The target was the DUF3024 domain-containing protein from Actinopolymorpha pittospori.

Target sequence: MTINDALGAVEARLAARRDTSETYARKLKDRLDGLYETKVYELGDTWAVQVRYPQDRTTWLTIRCVMYDDKPHWEWSRWLRSIADGDDLEAVVVYLRRLFAGQLT

Starting antibody Fv, with VH and VL each numbered sequentially: VH: EVKLLESGGGLVKPGGSLKLSCTASGIRVRYNVMSWVRQIPEKRLEWVASIATDGETVYPDSVAGRFTISRDNVRNILYLQMSSLRSEDTALYYCARTGGPTYWGQGTLVTVSS VL: DIVMTQAAFSNPVTLGTSASISCRSTKSLTTFNGIAYLYWYLQKPGQSPQLLIYQNRRRASGVPNRFSSSGSGTDFTLRISRVEAEDVGVYYCAQDDYGRITFGGGTKLEIK

Computed backbone of the complex, before any changes:
């Protein structure tokens, strides 16, 4: 295996992880469509969903889909506070409803 | 595999300055919460700085105004600039990825002595 | 500031039996979504700390299921079933409050 082959293998692994998190991020965006204004975008080595605060249209919450031990997790992007396991899109919806209902005004 | 390697420790006199480095691989410091934690051997662990993914920093009162955490996102290096050093700052300084599952470096020794 | 308290020593245990290590905080660590930002680390002699449990319920990669954490609010317990000689070291609990971290004083696990 040449150095270029080894670098190519690492790049393929990283791309596969990004593609998986993209799939989860787009699923979350689809689930949030109609509830909140959202964007999906690549953020470093993962994908994220931005959700606009309904009560402050200048503020966005960024939720990352991170892969720990090949399993998805939803985290706030700033301090990596956990929101939900990635297969539980409803838990993210519940979290957002509580957050935006002024429990943290 | 995540690896964190600290360097820059050494002997320094009270009132002096020192800059620690932490070279990271397997994670990007830009997209992670990074922290510095120190330990006097066989004593408590003490957190001294954290930097959020957006660059916000937090410090305990014991080092606020004397220590500054920063990063070079291109080189993937975390820094701790220490100034106005005191004897009680003598410790093994660890670089850590925090916020989620924690990864620890090996530590670099800082000795503050006349 | 949130203070984390641990006893300095566990009760000595026989190899193959269970051990429990307690941790108490001065403020509830459980957030409104039910997650407690409580961490457990093991520091073996001459080594860096290693993560065992994060967010009070998730084992770190490679940590066997004989390690578990329980509790909520201000009282937390690390349980180690079938203690092995390799489990000797100091166990630290810690909390993480948006990057502000405080550690317990550590509990040394002793084998009879």
């Amino acid at each position: 295996m040449t150095i270029n082959d080894a670098l190519g293998a690492v790049e393929a692994r990283l791309a596969a992880r990004r593609d998986t998190s993209e799939t989860y991020a787009r699923k979350l965006k689809d689930r949030l469509d109609g509830l909140y204004e959202t964007k999906v975008y690549e953020l470093g080595d993962t994908w994220a969903v931005q959700v606009r605060y309904p009560q402050d249209r200048t503020t966005w919450l960024t939720i990352r889909c991170v892969m720990y031990d090949d399993k998805p997790h939803w985290e706030w992007s700033r301090w990596l506070r956990s929101i939900a396991d990635g297969d539980d899109l409803e838990a993210v919806v519940v979290y957002l409803r509580r957050l935006f209902a002024g429990q943290l005004t | 595999e995540v690896k964190l390697l600290e360097s820059g420790g050494g002997l320094v006199k009270p009132g002096g300055s020192l800059k620690l480095s932490c070279t990271a691989s397997g994670i990007r410091v830009r997209y992670n919460v990074m922290s510095w934690v120190r330990q006097i051997p066989e004593k408590r662990l003490e957190w001294v700085a954290s930097i959020a993914t957006d660059g916000e920093t937090v410090y305990p009162d014991s080092v606020a105004g004397r220590f500054t955490i920063s990063r070079d996102n291109v080189r993937n290096i975390l820094y701790l600039q220490m100034s106005s050093l005191r004897s009680e700052d003598t410790a093994l300084y660890y670089c850590a990825r925090t916020g989620g599952p924690t990864y620890w470096g090996q530590g670099t020794l800082v000795t503050v002595s006349s | 500031d949130i203070v984390m308290t641990q006893a300095a020593f566990s009760n000595p245990v026989t190899l193959g039996t269970s051990a429990s290590i307690s941790c108490r905080s001065t403020k509830s660590l459980t957030t409104f979504n039910g997650i407690a930002y409580l961490y457990w680390y093991l520091q073996k002699p001459g080594q860096s700390p290693q993560l065992l449990i994060y967010q009070n319920r998730r084992r770190a990669s490679g940590v066997p299921n004989r390690f578990s954490s329980s509790g909520s609010g201000t009282d937390f317990t690390l349980r180690i079933s079938r203690v092995e000689a390799e489990d000797v070291g100091v166990y630290y609990c810690a909390q993480d409050d948006y990057g502000r971290i405080t550690f317990g004083g550590g509990t040394k696990l002793e084998i009879k």

All structures and outcomes described here came from computation, and none from measurement.

The first mutant carried VL Tyr98→Glu in CDR-L3, where the tyrosine lay against target Trp79 and Arg81. The prediction was that this edit probably left the binder holding the target less tightly, so the starting design remained the current lead. Glutamate still reached both residues, although VH Glu56 slipped off target Trp79. An aromatic ring likely offered the indole and guanidinium groups a better surface than a flexible acid did.

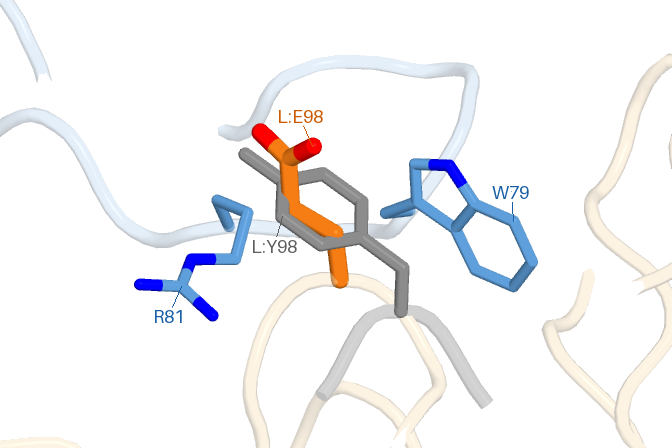
VL Tyr98→Glu beside target Trp79 and Arg81, with the old side chain in gray, the new one in orange and target residues in blue. In every panel, a dashed line is a polar contact in that particular model; the text follows the consensus of the predictions, so the two can differ.

The binder was next changed by VH Pro101→Asn, replacing a CDR-H3 proline that rested on target Tyr68. Predicted binding was enhanced, and this mutant became the current lead. Asparagine made no lasting contact with the target. VL Arg58 moved from target His73 and Asp85 onto Tyr68, while VH Ala52 picked up target Arg78 and VL Tyr98 reached target Thr105. The benefit seemed indirect, perhaps because removing the rigid proline let the loops settle differently.

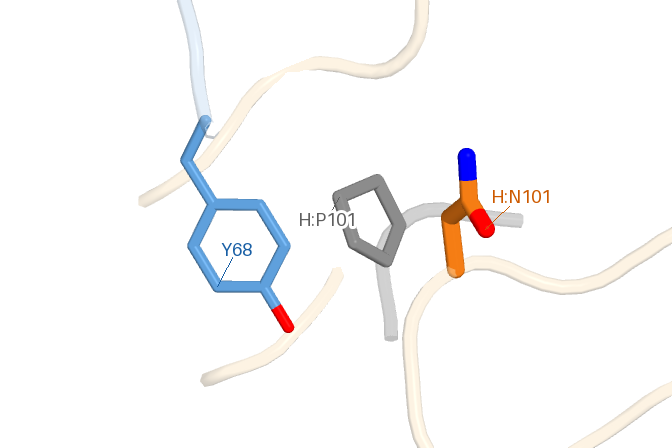
VH Pro101→Asn, shown with target Tyr68.

VL Tyr37→Trp enlarged a CDR-L1 residue that leaned on target Arg81 and hydrogen-bonded to the backbone of target Ser82. On this prediction, the edit made binding weaker, and it was not kept. Tryptophan touched both residues but lacked the hydrogen bond, and new contacts from CDR-L2 did not compensate. The position probably needed tyrosine's combination of a ring and a well-placed hydroxyl.

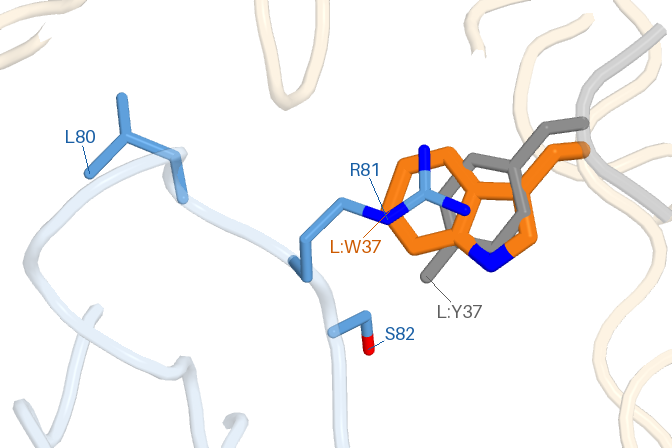
VL Tyr37→Trp, shown with target Leu80, Arg81 and Ser82.

VH Gly99→Trp added a side chain where CDR-H3 only grazed target Trp79 and Leu80. In terms of predicted binding, it was a large step backward from the current lead. The mutant could not be placed reliably on the target, so its contacts could not be read. There may have been no room for an indole, or the loop may have needed a backbone shape that glycine adopts most easily.

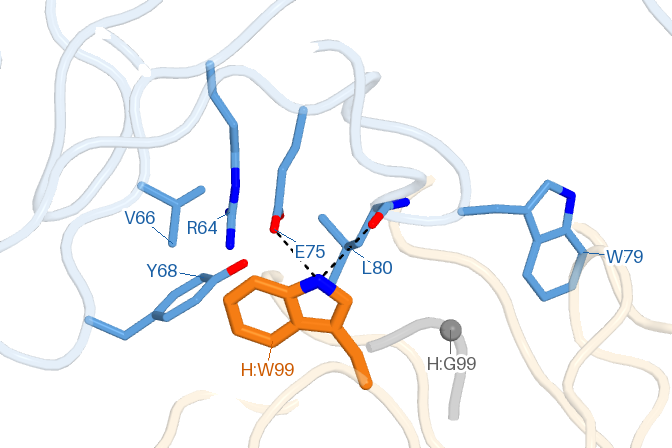
VH Gly99→Trp, shown with target residues including Tyr68, Trp79 and Leu80.

VH Thr98→Ile altered the neighboring residue, which had only marginal contact with target Leu80. The modeled complex suggested that the edit loosened binding relative to the current lead. Isoleucine found no steady partner, VL Arg58 left target Tyr68, and VH Arg97 no longer sat near target Arg64. These changes did not clearly explain the result, although the threonine hydroxyl may have helped to shape CDR-H3.

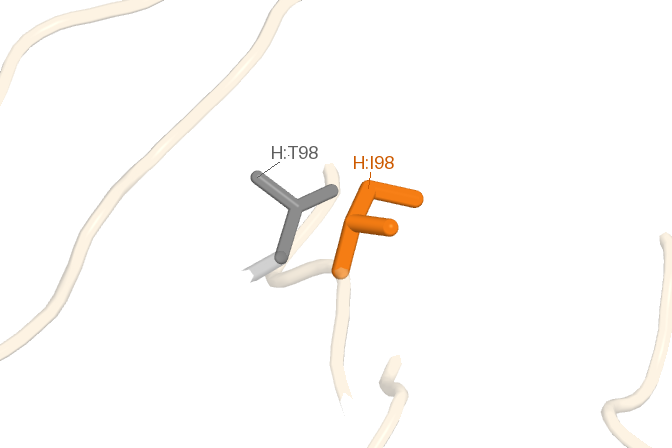
VH Thr98→Ile, with the old binder laid onto the new pose and no target residue near enough to draw.

VH Ser50→Ala removed a hydroxyl from a CDR-H2 residue that sat against target Trp79. With this edit, the complex was predicted to be more stable, and it joined VH Asn101 in the current lead. Alanine touched the same tryptophan, and the other contacts stayed as they were. A methyl group probably suited the nonpolar indole better than a hydroxyl, which is costly to shield from water without a hydrogen-bond partner.

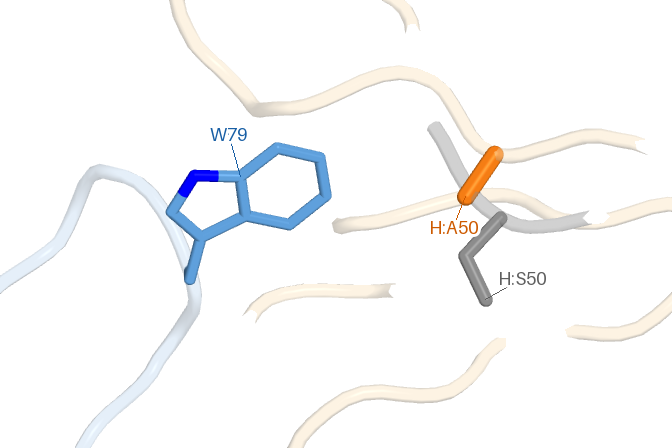
VH Ser50→Ala, shown with target Trp79.

VH Ala52→Gly trimmed another CDR-H2 residue, this one in contact with target Arg78 and Trp79. As modeled, the edit probably left the binder holding the target more tightly, and it was added to the current lead. Glycine only brushed Trp79, while VH Thr53 lost its hydrogen bonds to the Arg78 backbone and VH Asp54 drew away from that arginine. Lost contacts did not explain a gain; possibly the more flexible backbone relieved strain in the loop.

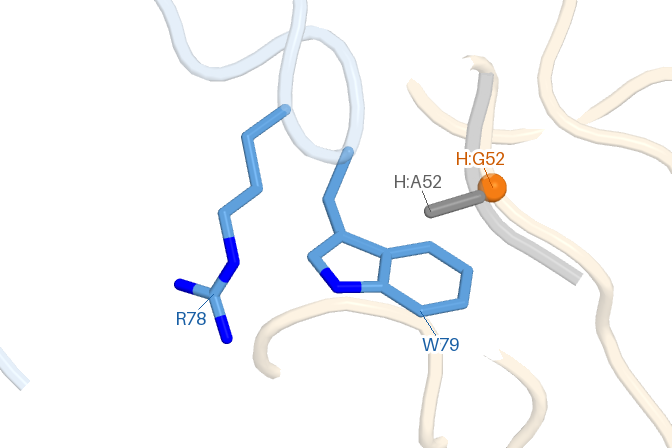
VH Ala52→Gly, shown with target Arg78 and Trp79.

The binder was then changed by VL Tyr98→Asp, at a ring that by now touched target Thr105 as well as Trp79 and Arg81. Predicted binding was severely impaired compared with the current lead. Aspartate stayed against Trp79 and formed a salt bridge with Arg81, but it missed Thr105, and VH Ala50 lost touch with Trp79. Charge pairing apparently could not replace the broad surface of the ring.

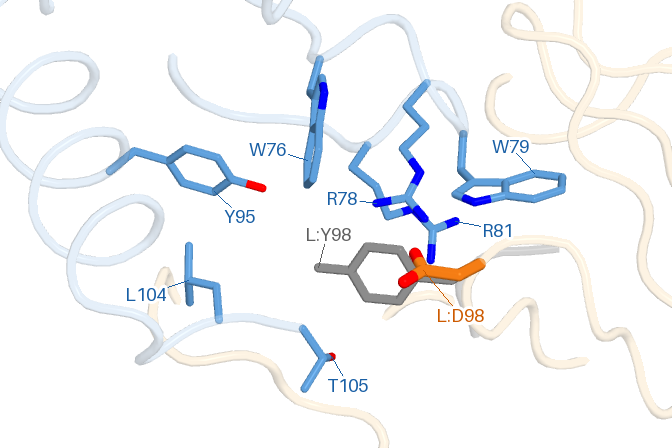
VL Tyr98→Asp, shown with target residues including Trp79, Arg81 and Thr105.

VL Phe32→Ala shortened a CDR-L1 side chain that nestled among target Tyr95, Arg98 and Leu104. On this prediction, binding was weaker than in the current lead. The alanine backbone hydrogen-bonded to target Arg98, but the side-chain packing was gone. Phenylalanine had likely covered a hydrophobic patch that a methyl group could not reach, and new hydrogen bonds here and elsewhere seemed too little in return.

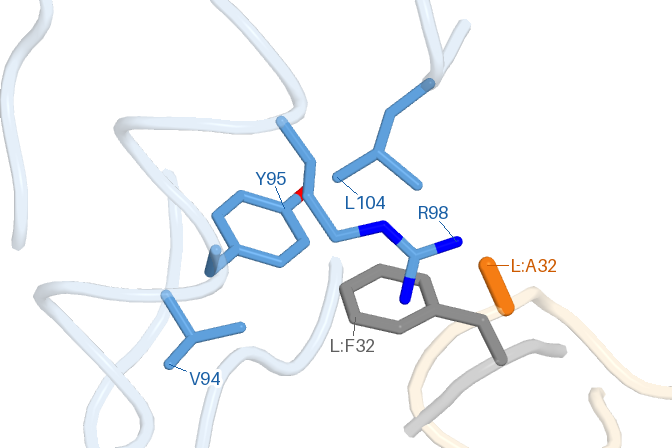
VL Phe32→Ala, shown with target Val94, Tyr95, Arg98 and Leu104.

VH Glu56→Trp replaced a CDR-H2 acid that formed a salt bridge with target Arg78 and both touched and hydrogen-bonded to target Trp79. For computed binding, this was a major step backward from the current lead. Tryptophan merely lay against Arg78, and VH Tyr31 lost its contacts with target Leu43, Gly44 and Arg64. Removing the carboxylate probably cost a polar anchor, and the added bulk may have disturbed the wider fit of VH.

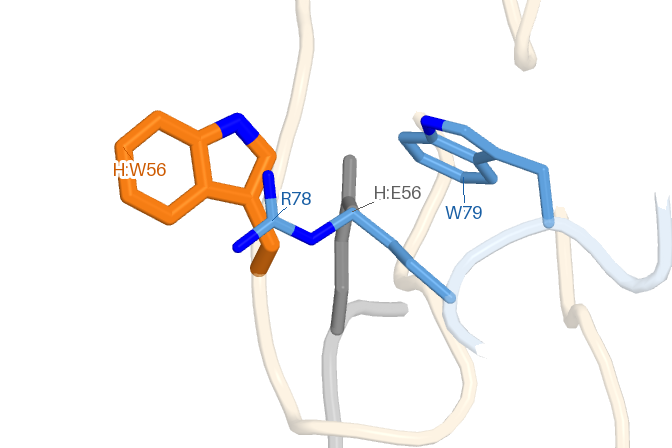
VH Glu56→Trp, shown with target Arg78 and Trp79.

VH Thr53→Leu exchanged a CDR-H2 residue that hydrogen-bonded to the backbone of target Ser77. The modeled complex suggested essentially no change in binding, and the current lead kept threonine. Leucine gave up the hydrogen bond and settled against target Leu80 instead. The new hydrophobic contact plausibly repaid about what the lost polar one had been worth.

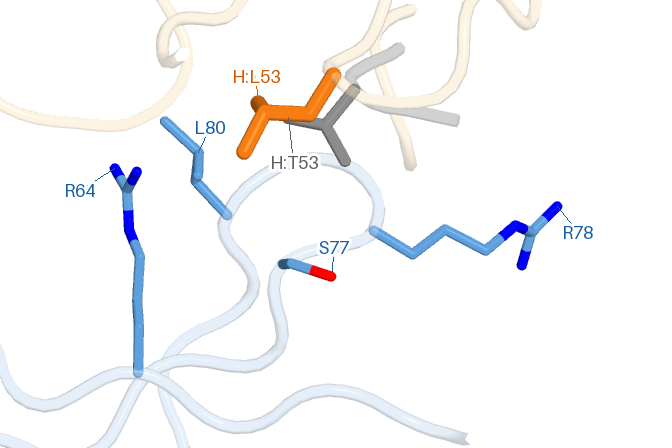
VH Thr53→Leu, shown with target Arg64, Ser77, Arg78 and Leu80.

VH Arg97→Leu removed a positive charge in CDR-H3 that sat close to target Arg64. With this edit, the complex was expected to be about as stable as before, so the current lead stood. Leucine made no persistent contact with the target. Any repulsion between the arginines may have been mild, or its relief may have been offset by a loss of support for the loop.

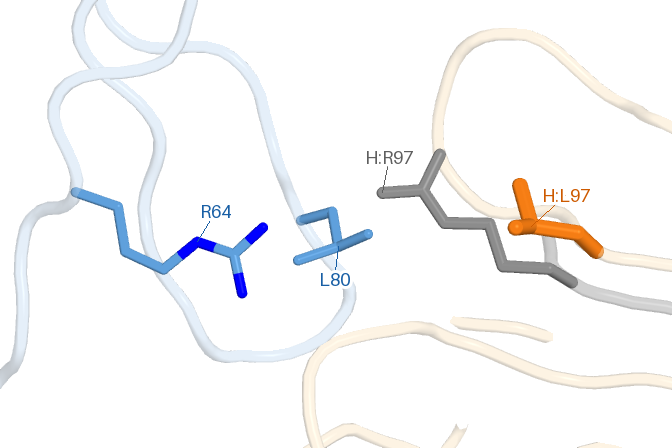
VH Arg97→Leu, shown with target Arg64 and Leu80.

VL Tyr37→Lys changed the tyrosine that lay on target Arg81 and hydrogen-bonded to the target's Ser82 backbone. By prediction, the edit probably left the binder holding on far less tightly than the current lead. Lysine only skimmed target Leu80 and Arg81. VL Asn33 also lost its hydrogen bond to Ser82, and VL Asp96 its salt bridge to Arg81. Whereas tryptophan had at least kept a ring, lysine offered neither ring nor hydroxyl and put a positive charge near an arginine, which likely explained the larger penalty.

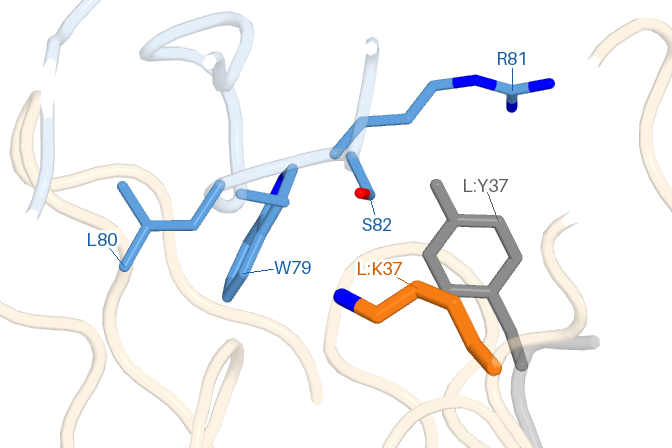
VL Tyr37→Lys, shown with target Trp79, Leu80, Arg81 and Ser82.

The binder was also changed by VL Tyr98→Gln, putting a neutral amide where the ring met target Trp79, Arg81 and Thr105. A large impairment of predicted binding followed, and the current lead was retained. Glutamine touched Trp79 and Arg81 and hydrogen-bonded to Thr105, but VH Ala50 came off Trp79 and the VL Asp96 salt bridge to Arg81 broke. This suggested that the earlier acids had suffered from the missing ring more than from their charge.

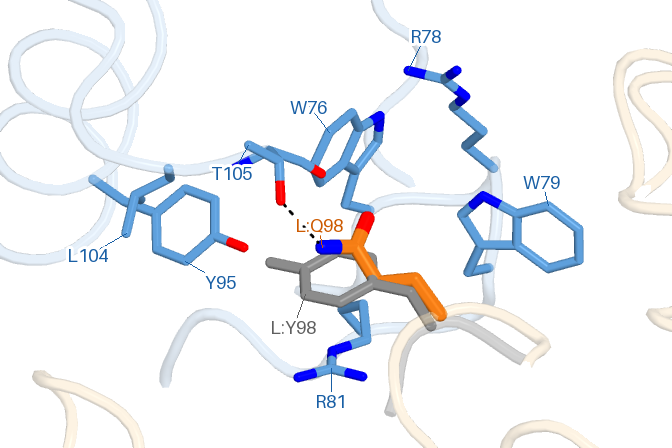
VL Tyr98→Gln, shown with target residues including Trp79, Arg81 and Thr105.

VL Asp97→Asn neutralized a CDR-L3 residue that scarcely reached target Arg81. In terms of predicted binding, it was neither a gain nor a loss, and the current lead kept aspartate. Asparagine was just as peripheral, although neighboring VL Asp96 lost its salt bridge to Arg81. That bridge therefore seemed unlikely to account by itself for the large losses in other mutants that lacked it.

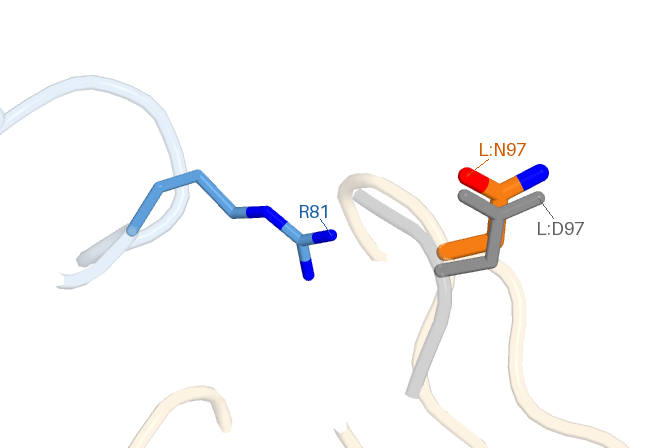
VL Asp97→Asn, shown with target Arg81.

VL Tyr98→Gly removed the side chain that spanned target Trp79, Arg81 and Thr105. The modeled complex suggested looser binding than in the current lead. Glycine made only glancing contact with Trp79 and Arg81, and VH Ala50 again parted from Trp79. Loss of aromatic packing was once more the likely cause. Aspartate and glutamine may have cost more because they also pressed polar groups into the site.

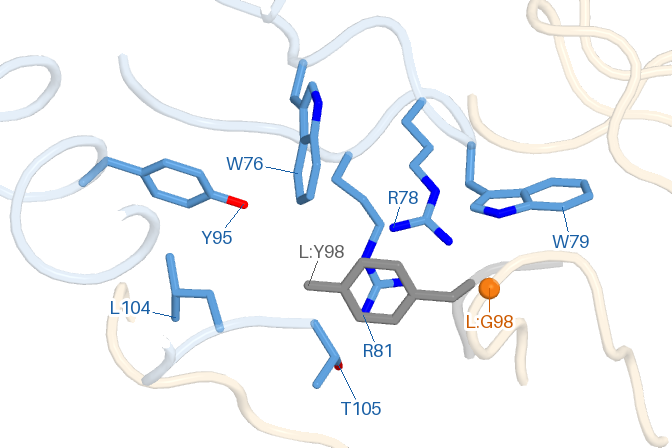
VL Tyr98→Gly, shown with target residues including Trp79, Arg81 and Thr105.

VH Gly99→Asn placed a modest polar side chain at the glycine that lightly touched target Trp79 and Leu80. With this edit, the complex was predicted to be far less stable than with the current lead. Asparagine pressed on Leu80 and the binder shifted. VH Thr53 and Asp54 gained contacts, but VH Tyr31 lost target Leu43, Gly44 and Arg64. Taken with the tryptophan mutant, this implied that the loop could not take even a moderate side chain here and stay in place.

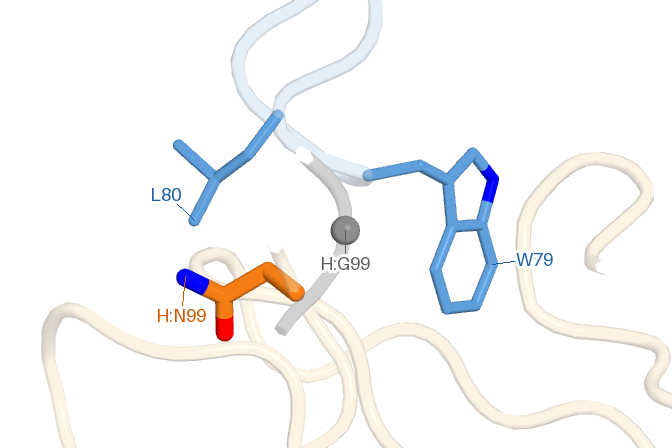
VH Gly99→Asn, shown with target Trp79 and Leu80.

The best design overall carried VH Ser50→Ala/Ala52→Gly/Pro101→Asn, with VL unchanged. It was predicted to bind far better than the starting design, and its interface was modeled with confidence.

Final sequence: VH: EVKLLESGGGLVKPGGSLKLSCTASGIRVRYNVMSWVRQIPEKRLEWVAAIGTDGETVYPDSVAGRFTISRDNVRNILYLQMSSLRSEDTALYYCARTGGNTYWGQGTLVTVSS VL: DIVMTQAAFSNPVTLGTSASISCRSTKSLTTFNGIAYLYWYLQKPGQSPQLLIYQNRRRASGVPNRFSSSGSGTDFTLRISRVEAEDVGVYYCAQDDYGRITFGGGTKLEIK

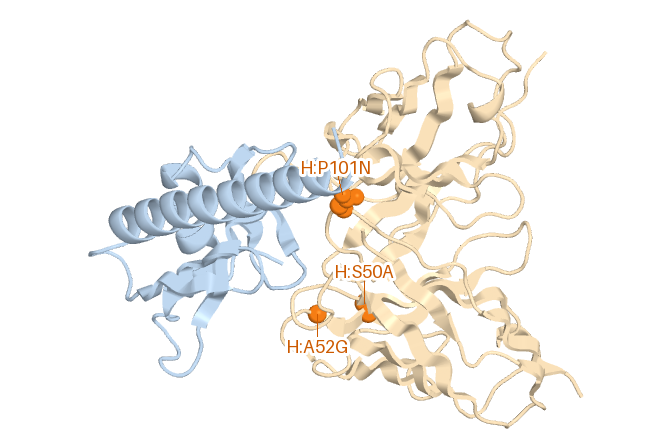
The whole final complex, with the target in pale blue, the binder in pale orange and the side chains that differ from the start as orange spheres.

The predictions favored a binder built around the target stretch from Arg78 to Ser82, with aromatic VL residues carrying much of the interface. VL Tyr98 supplied a ring against target Trp79 and Arg81, and VL Tyr37 combined a ring on Arg81 with a hydrogen bond to the Ser82 backbone. VL Phe32 covered the patch formed by target Tyr95, Arg98 and Leu104.

On VH, the predictions favored an acid at position 56 to engage target Arg78 and Trp79, and very small residues around that tryptophan: alanine at 50 and glycine at 52 and 99. Asparagine was preferred to proline at VH 101, apparently indirectly. VH 53, VH 97 and VL 97 each tolerated the substitution tried, without benefit.

The predictions went against replacing those VL aromatics, even when a salt bridge or hydrogen bond was gained, and against adding side chains at VH 99, tryptophan at VH 56 or isoleucine at VH 98. Against this target, modeled binding seemed to benefit more from an uncrowded fit around Trp79 than from extra contacts.